Mutations in a 71-residue minibinder against a Uma2 family endonuclease

The target is a Uma2 family endonuclease from a Planctomycetaceae bacterium, and the chain shown may be one domain of it. The site poses a mixed chemical problem. Greasy and aromatic side chains lie beside an arginine and an aspartate, and loops and strands expose backbone groups that can hydrogen-bond. A binder has to cover the greasy surface without leaving the charged and polar groups unanswered. All structures here are computed, and so are the outcomes: with no laboratory measurement behind them, the effects are read from how a structure prediction model scores each interface. Whether any of these designs really binds is unknown.

Target sequence: MATVTATQPISFLPLPSPANVYRITVDQYDRMVESGVLAEDDAVELLGGILVRQMPKYPRHVFPTEETRNRLEPIVPAGWYVRQEGPVRIPAFDEPEPDVAVARGNSRTYKKHHPGPEDIALVVEVAATKGSLNQARVEKMSAYARAGIPVYWIINLTRTGGIPRAGSGLVEVYTRPTRTRGYRDHVDYKSRDQVPVVIDGREVGRISVADLLP

Starting minibinder: MNIKDFVATIFRSFNVTLSPEMQKALENGDFDELIKIIQKEFPNNSRGKKLIAILEFFMKEIKKKEKKKES

This is the structural model for those sequences.
Amino acid sequence: MATVTATQPISFLPLPSPANVYRITVDQYDRMVESGVLAEDDAVELLGGILVRQMPKYPRHVFPTEETRNRLEPIVPAGWYVRQEGPVRIPAFDEPEPDVAVARGNSRTYKKHHPGPEDIALVVEVAATKGSLNQARVEKMSAYARAGIPVYWIINLTRTGGIPRAGSGLVEVYTRPTRTRGYRDHVDYKSRDQVPVVIDGREVGRISVADLLP
Amino acid sequence: MNIKDFVATIFRSFNVTLSPEMQKALENGDFDELIKIIQKEFPNNSRGKKLIAILEFFMKEIKKKEKKKES
Repeated sequence: MATVTATQPISFLPLPSPANVYRITVDQYDRMVESGVLAEDDAVELLGGILVRQMPKYPRHVFPTEETRNRLEPIVPAGWYVRQEGPVRIPAFDEPEPDVAVARGNSRTYKKHHPGPEDIALVVEVAATKGSLNQARVEKMSAYARAGIPVYWIINLTRTGGIPRAGSGLVEVYTRPTRTRGYRDHVDYKSRDQVPVVIDGREVGRISVADLLP
Repeated sequence: MNIKDFVATIFRSFNVTLSPEMQKALENGDFDELIKIIQKEFPNNSRGKKLIAILEFFMKEIKKKEKKKES
């Protein structure tokens, strides 16, 4: 093949060094969204200054997302509420859209701006593929932990070395964020367990892990 | 701001590789030529149209700042 096109994989470009990588700021990203240059059907979020495309959601992803919201809503305390697929604005270079988050205030609080990390007690990501699991454990975990978000859940629907079965996933719970090493503590909760819900430093209830798994 | 690095970031976000012609247009500072090359290589492609829209938006932001400094 003698021609180079946008549809061909090209492996000869060098990876940019950290000093030469331009990173899109949250301010630039917000302006592109406000102007309509980035629209809802573009399905992107900002991670590490790079636009990251969101993949279509299948029932295997949608069900745990909706069940997590439904199970959290009756137990989060007054002054907090549950957001689904709402951005969190983490300057200078991150604006992820967690599948579920517990935020300070109510939906009217964020009519004109997104919550920042100081407004978030819990972030939940559903990972139905190896790619999304890696992103949840690396790029997203780094952003959430650096920002000081106190509790992070990954609803892990992947199987290591096995065939996926109904109810076979787990909830990975990460706590005690650091600026450089992710979270200090990590506990897995399997389908027989109940995952503790900790909001603003206080356990407010527990959710059966089996109820969150497809 | 480094325009070349910005363009590389946007292209990577859309999984598009900078061609030698595009790199030369960037080195010459010829943004209009860059757009023409993208249109030629991605005619009527929705991904190419989005790429151009983002680049044009950003270049307008830069031109506004340059005019303010020169007045």

In the starting model, two binder helices make the contacts. On helix 1, D5 and F6 pack on the target's Y22, T9 hydrogen-bonds to the backbone of Y22, and S13 packs on the target's L51 and hydrogen-bonds to its backbone. On helix 4, K50 forms a salt bridge with the target's D42, I54 packs on V37 and L38, F57 covers R31, M32, S35 and V37, F58 packs on Y22 and Q28, and E61 forms a salt bridge with R31. This is the first running best.

The first variant carries F57->E, in the middle of helix 4, and it is expected to hurt binding badly. F57 spreads over the target's R31, M32, S35 and V37. E57 gains a salt bridge with R31 but packs only on M32, and the pose shifts. One charge pair probably does not repay the lost greasy contact. The running best stands.

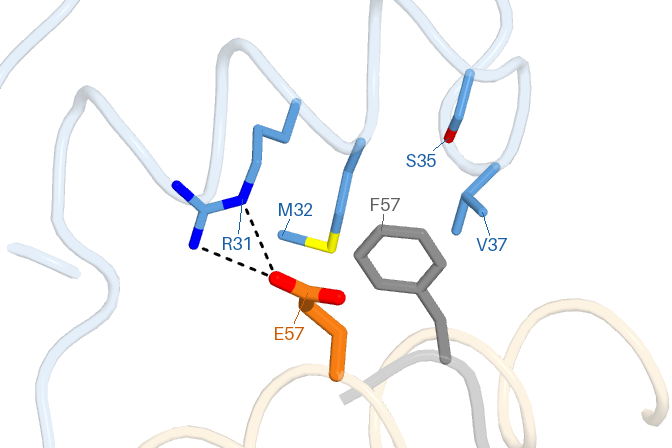
F57->E, with the old side chain in gray, the new one in orange and the target's R31, M32, S35 and V37 in blue. Dashes in these pictures mark polar contacts in a single prediction; a bond that most other predictions lack is treated as absent in the text.

The next variant combines F6->M/T9->V/S13->K on helix 1. The predicted effect is negative, and the starting design is kept. M6 still packs on the target's Y22 and adds I24. V9, however, loses the hydrogen bond to the backbone of Y22, which a valine side chain cannot make, and K13 gives up its side-chain contacts with L51, leaving a hydrogen bond from its own backbone to R53. The lost polar contacts may explain the drop, though the three mutations are not separated.

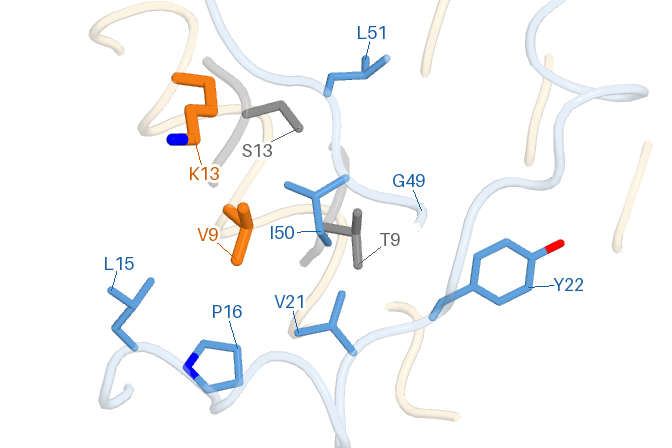
S13->K and T9->V beside the target's L15, P16, V21, Y22, G49, I50 and L51.

D5->N/I10->S/V16->A follows, with two mutations on helix 1 and one in the loop after it. Computed binding goes down, so nothing is carried forward. D5 packs on the target's Y22, whereas N5 packs on V21 and hydrogen-bonds to the backbone of N20. I10 only grazes I24, and S10 loses even that; position 16 touches nothing before or after. Swapping greasy I10 for a small polar serine may contribute, but the contacts do not settle the cause.

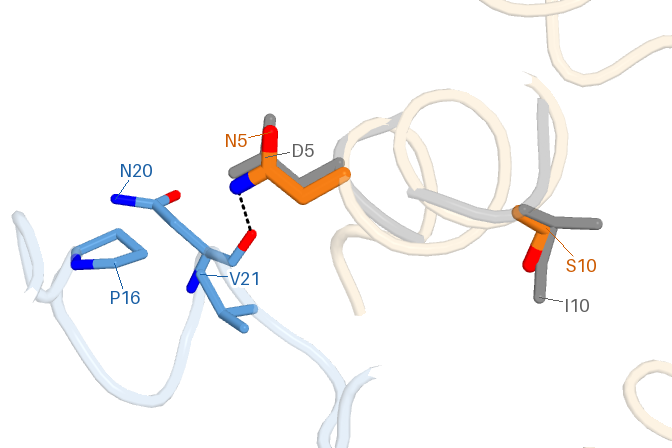
D5->N and I10->S near the target's P16, N20 and V21, with the old binder laid onto the new pose.

In the variant M1->P/D5->M/K50->F, the modelled interaction gets much weaker, and the running best is unchanged. K50, on helix 4, pairs with the target's D42, packs on it, and hydrogen-bonds to the backbone of V37. The model finds no placement it trusts for the variant, so new contacts cannot be compared. A phenylalanine cannot answer the charge of D42, which is a likely part of the loss, but M1->P and D5->M changed too.

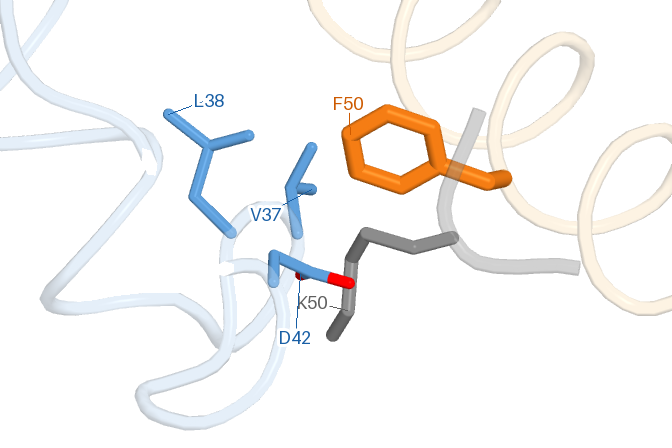
K50->F near the target's V37, L38 and D42.

K50->M/A53->I/F57->K puts three mutations on helix 4. It is expected to hurt severely, and the starting design remains the reference. Again the predicted pose is too uncertain to read. M50 has no charge to offer D42, and K57 would bring a positive charge to the place where F57 packs on the target's R31, so like charges may repel. A53, which only brushes V37, was a minor contact. The share of each mutation is unknown.

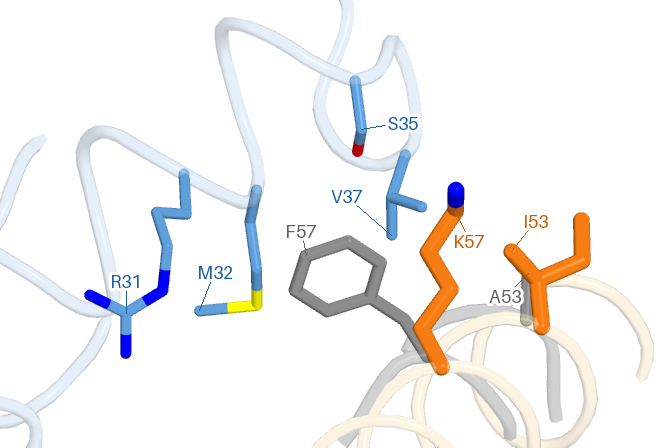
F57->K and A53->I near the target's R31, M32, S35 and V37, with the variant laid onto the earlier design's pose.

S13->D/I54->E/E61->Y touches both helices, and computed binding falls steeply; the running best is retained. I54 packs on the target's V37 and L38, a greasy patch where a glutamate is a poor match. E61 pairs with R31, and a tyrosine has no negative charge to replace it. S13 serves L51. With no dependable pose, these remain inferences about a joint effect.

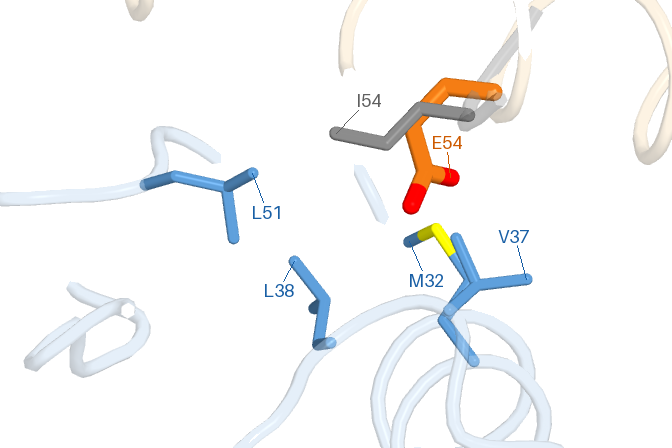
I54->E near the target's M32, V37, L38 and L51, with the variant laid onto the earlier design's pose.

F6->D is a single mutation on helix 1, and its predicted effect is strongly negative, so F6 stays. In the running best, F6 packs on the target's Y22. Replacing the aromatic ring with a shorter, charged side chain probably removes that packing and offers nothing suitable in return, although the model settles on no reliable pose that would show it.

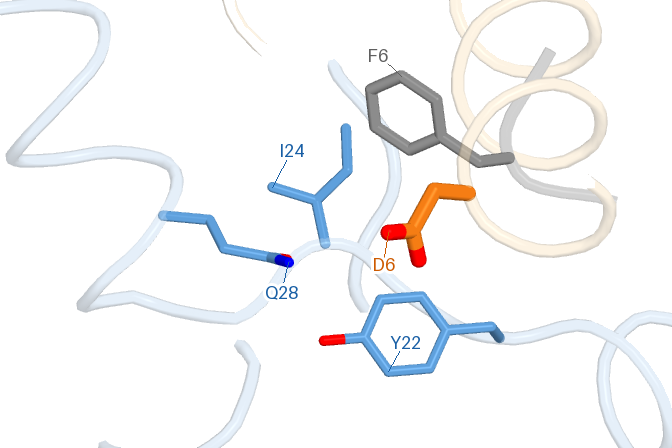
F6->D near the target's Y22, I24 and Q28.

F57->L/F58->Y/E61->A changes three contact positions on helix 4. The modelled interaction weakens greatly, and the running best is kept. L57 retains only M32 of the four target residues that F57 covers. Y58 packs on Q28 and M32 and hydrogen-bonds to the backbone of Q28, but loses Y22. A61 touches nothing, so the salt bridge with R31 is gone. Less greasy coverage and a missing charge pair are plausible joint causes.

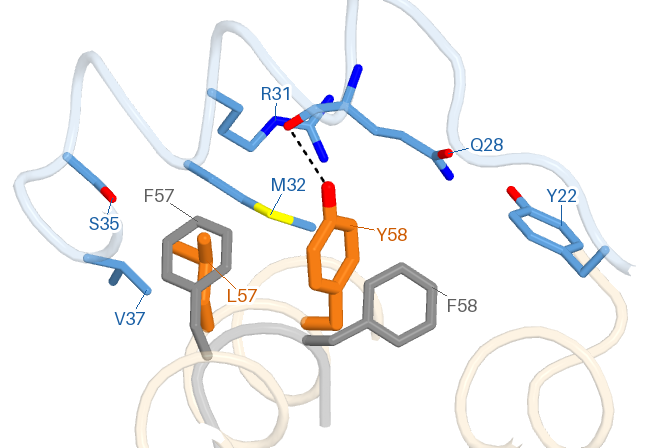
F57->L and F58->Y near the target's Y22, Q28, R31, M32, S35 and V37.

F57->S tests position 57 alone, and computed binding goes down, so F57 remains. S57 only skims the target's M32 and V37, where the phenylalanine covered four residues. The pose shifts, I54 gains M32, and F58 loses Q28. The small polar side chain probably leaves too much greasy surface uncovered.

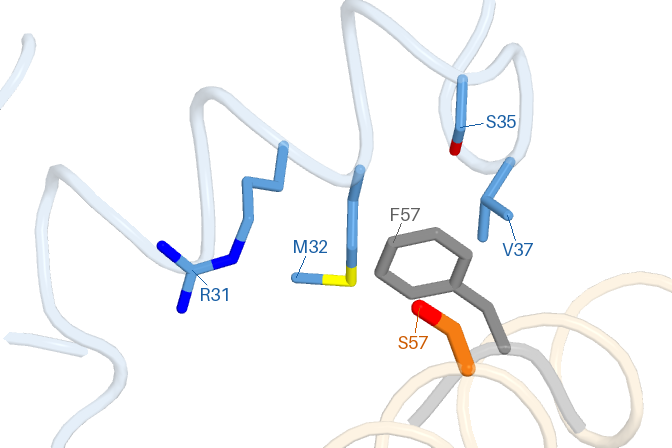
F57->S near the target's R31, M32, S35 and V37.

With F42->P/K50->E/E61->M, one mutation in a loop and two on helix 4, the variant is expected to bind far less well, and it is set aside. F42 has no steady contact with the target. E50 would place a negative charge where K50 pairs with the target's D42, so attraction likely turns to repulsion, and M61 cannot replace the charge that E61 offers R31. No trustworthy pose emerges, and the three effects cannot be split.

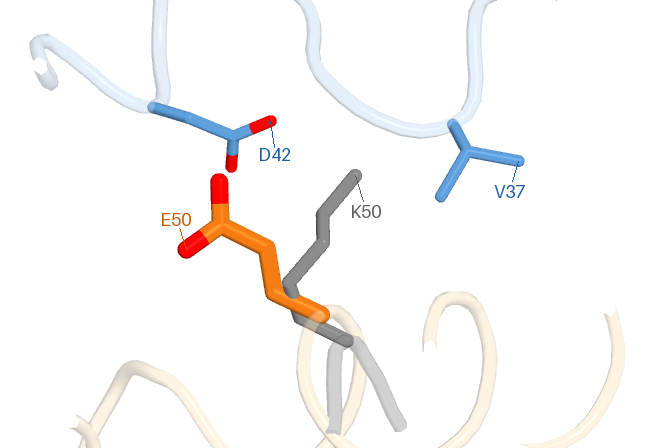
K50->E near the target's V37 and D42, with the variant laid onto the earlier design's pose.

N2->W, near the start of helix 1, is expected to help, and it becomes the new running best. N2 merely grazes the target's Y22, while W2 packs on it. A large aromatic side chain suits an aromatic neighbor, which probably explains the gain. The pose also shifts: F57 now packs on Q28, R31 and M32, F58 on Y22, I24 and M32, and E61 adds a hydrogen bond to Q28 beside its salt bridge with R31.

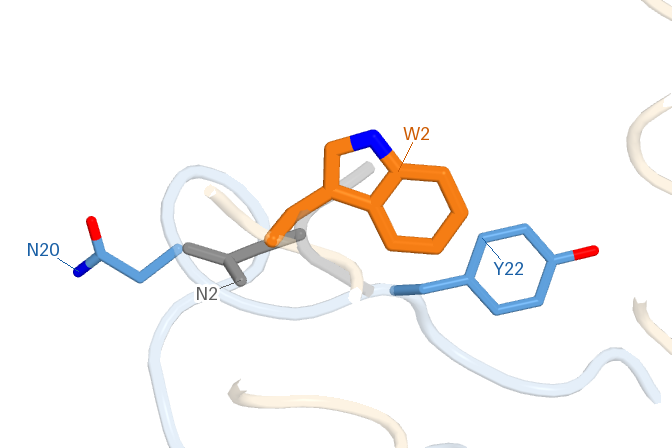
N2->W near the target's N20 and Y22, with the old binder laid onto the new pose.

On this W2 background comes S19->H/F57->L/E61->L. The predicted effect is negative, and the W2 design stays in front. H19, like S19, makes no steady contact. L57 keeps M32 and gains S35 but loses Q28 and R31. L61 packs on R31 without the salt bridge or the hydrogen bond to Q28. Losing the charge pair is a likely factor, though not an isolated one.

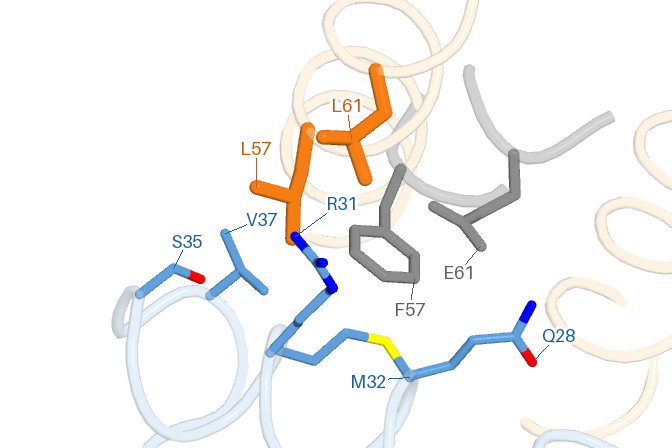
F57->L and E61->L near the target's Q28, R31, M32, S35 and V37.

F6->Q/T9->Y/S13->T returns to helix 1. Computed binding goes up, and all three mutations join W2 in the running best. Q6 gives up packing on the target's Y22 but hydrogen-bonds to the backbones of Y22 and G49 and still packs on I24. Y9 keeps I50 and adds V21. T13 preserves the contacts of S13 with L51, and its own backbone hydrogen-bonds to R53. The added polar and packing contacts fit the gain, but no single mutation can claim it.

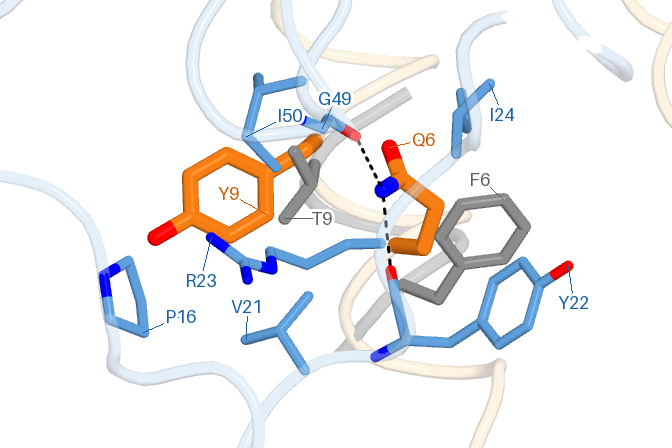
F6->Q and T9->Y near the target's P16, V21, Y22, R23, I24, G49 and I50.

I3->M/F57->L is expected to hurt substantially, and neither mutation is kept. I3 packs on the target's Y22, while M3 just brushes N20 and Y22. L57 holds only Q28, losing R31 and M32. The pose shifts as well, and W2 no longer packs on Y22. The smaller, non-aromatic L57 probably covers too little, but I3->M may share the blame.

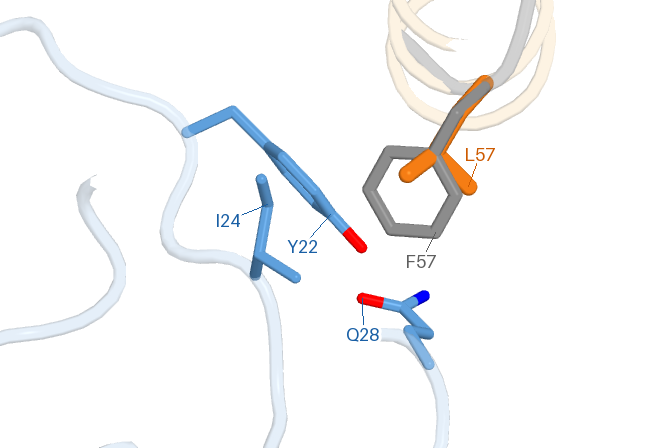
F57->L near the target's Y22, I24 and Q28, with the old binder laid onto the new pose.

F58->L/K65->E lies on helix 4. The modelled interaction gets stronger, and both mutations are carried forward. L58 only lightly meets the target's Y22 and I24, where F58 packed on those two and M32. E65, in place of a lysine with no steady contact, hydrogen-bonds to Y22 and Q28 and packs on Y22. I62 also gains packing on Y22. The new contacts point to E65 as the likelier source, but the pair was never separated.

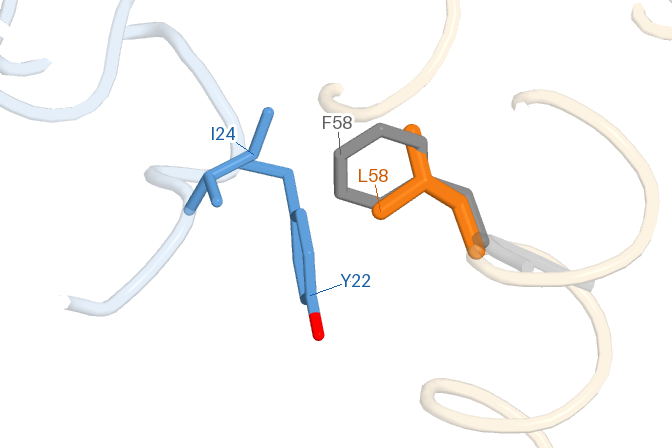
F58->L near the target's Y22 and I24, with the old binder laid onto the new pose.

This last variant is the overall best, with a large predicted gain over the starting design. It differs by N2->W, F6->Q, T9->Y, S13->T, F58->L and K65->E.

Final minibinder: MWIKDQVAYIFRTFNVTLSPEMQKALENGDFDELIKIIQKEFPNNSRGKKLIAILEFLMKEIKKEEKKKES

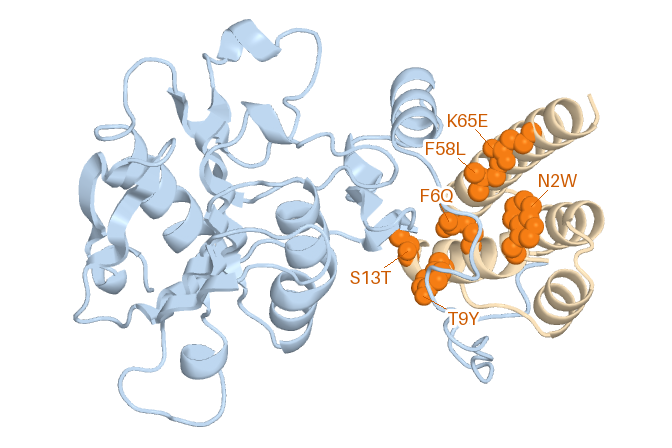
The whole final complex, with the target in pale blue, the binder in pale orange and the side chains that differ from the start as orange spheres.

For this target, the predictions favor a binder that meets Y22 with an aromatic side chain at position 2, the best supported gain because N2->W was tried alone. At position 57 they favor a broad aromatic: glutamate and serine each lower computed binding alone, and leucine and lysine appear only in losing combinations. Position 50 seems to need a positive charge for the target's D42, and position 61 a negative one for R31; every replacement at either is predicted to hurt, though always in company. Position 54 appears to want a greasy side chain for V37 and L38, on the evidence of one combined variant. Position 6 does not tolerate aspartate in the model, yet accepts uncharged, polar glutamine in a favorable trio. That trio also supports tyrosine at 9 and a small hydroxyl side chain at 13, while glutamate at 65 looks useful beside Y22 and Q28. What to avoid, on these predictions, is charge set against greasy surface, loss or reversal of the two salt bridges, and shrinkage of the side chain at position 57.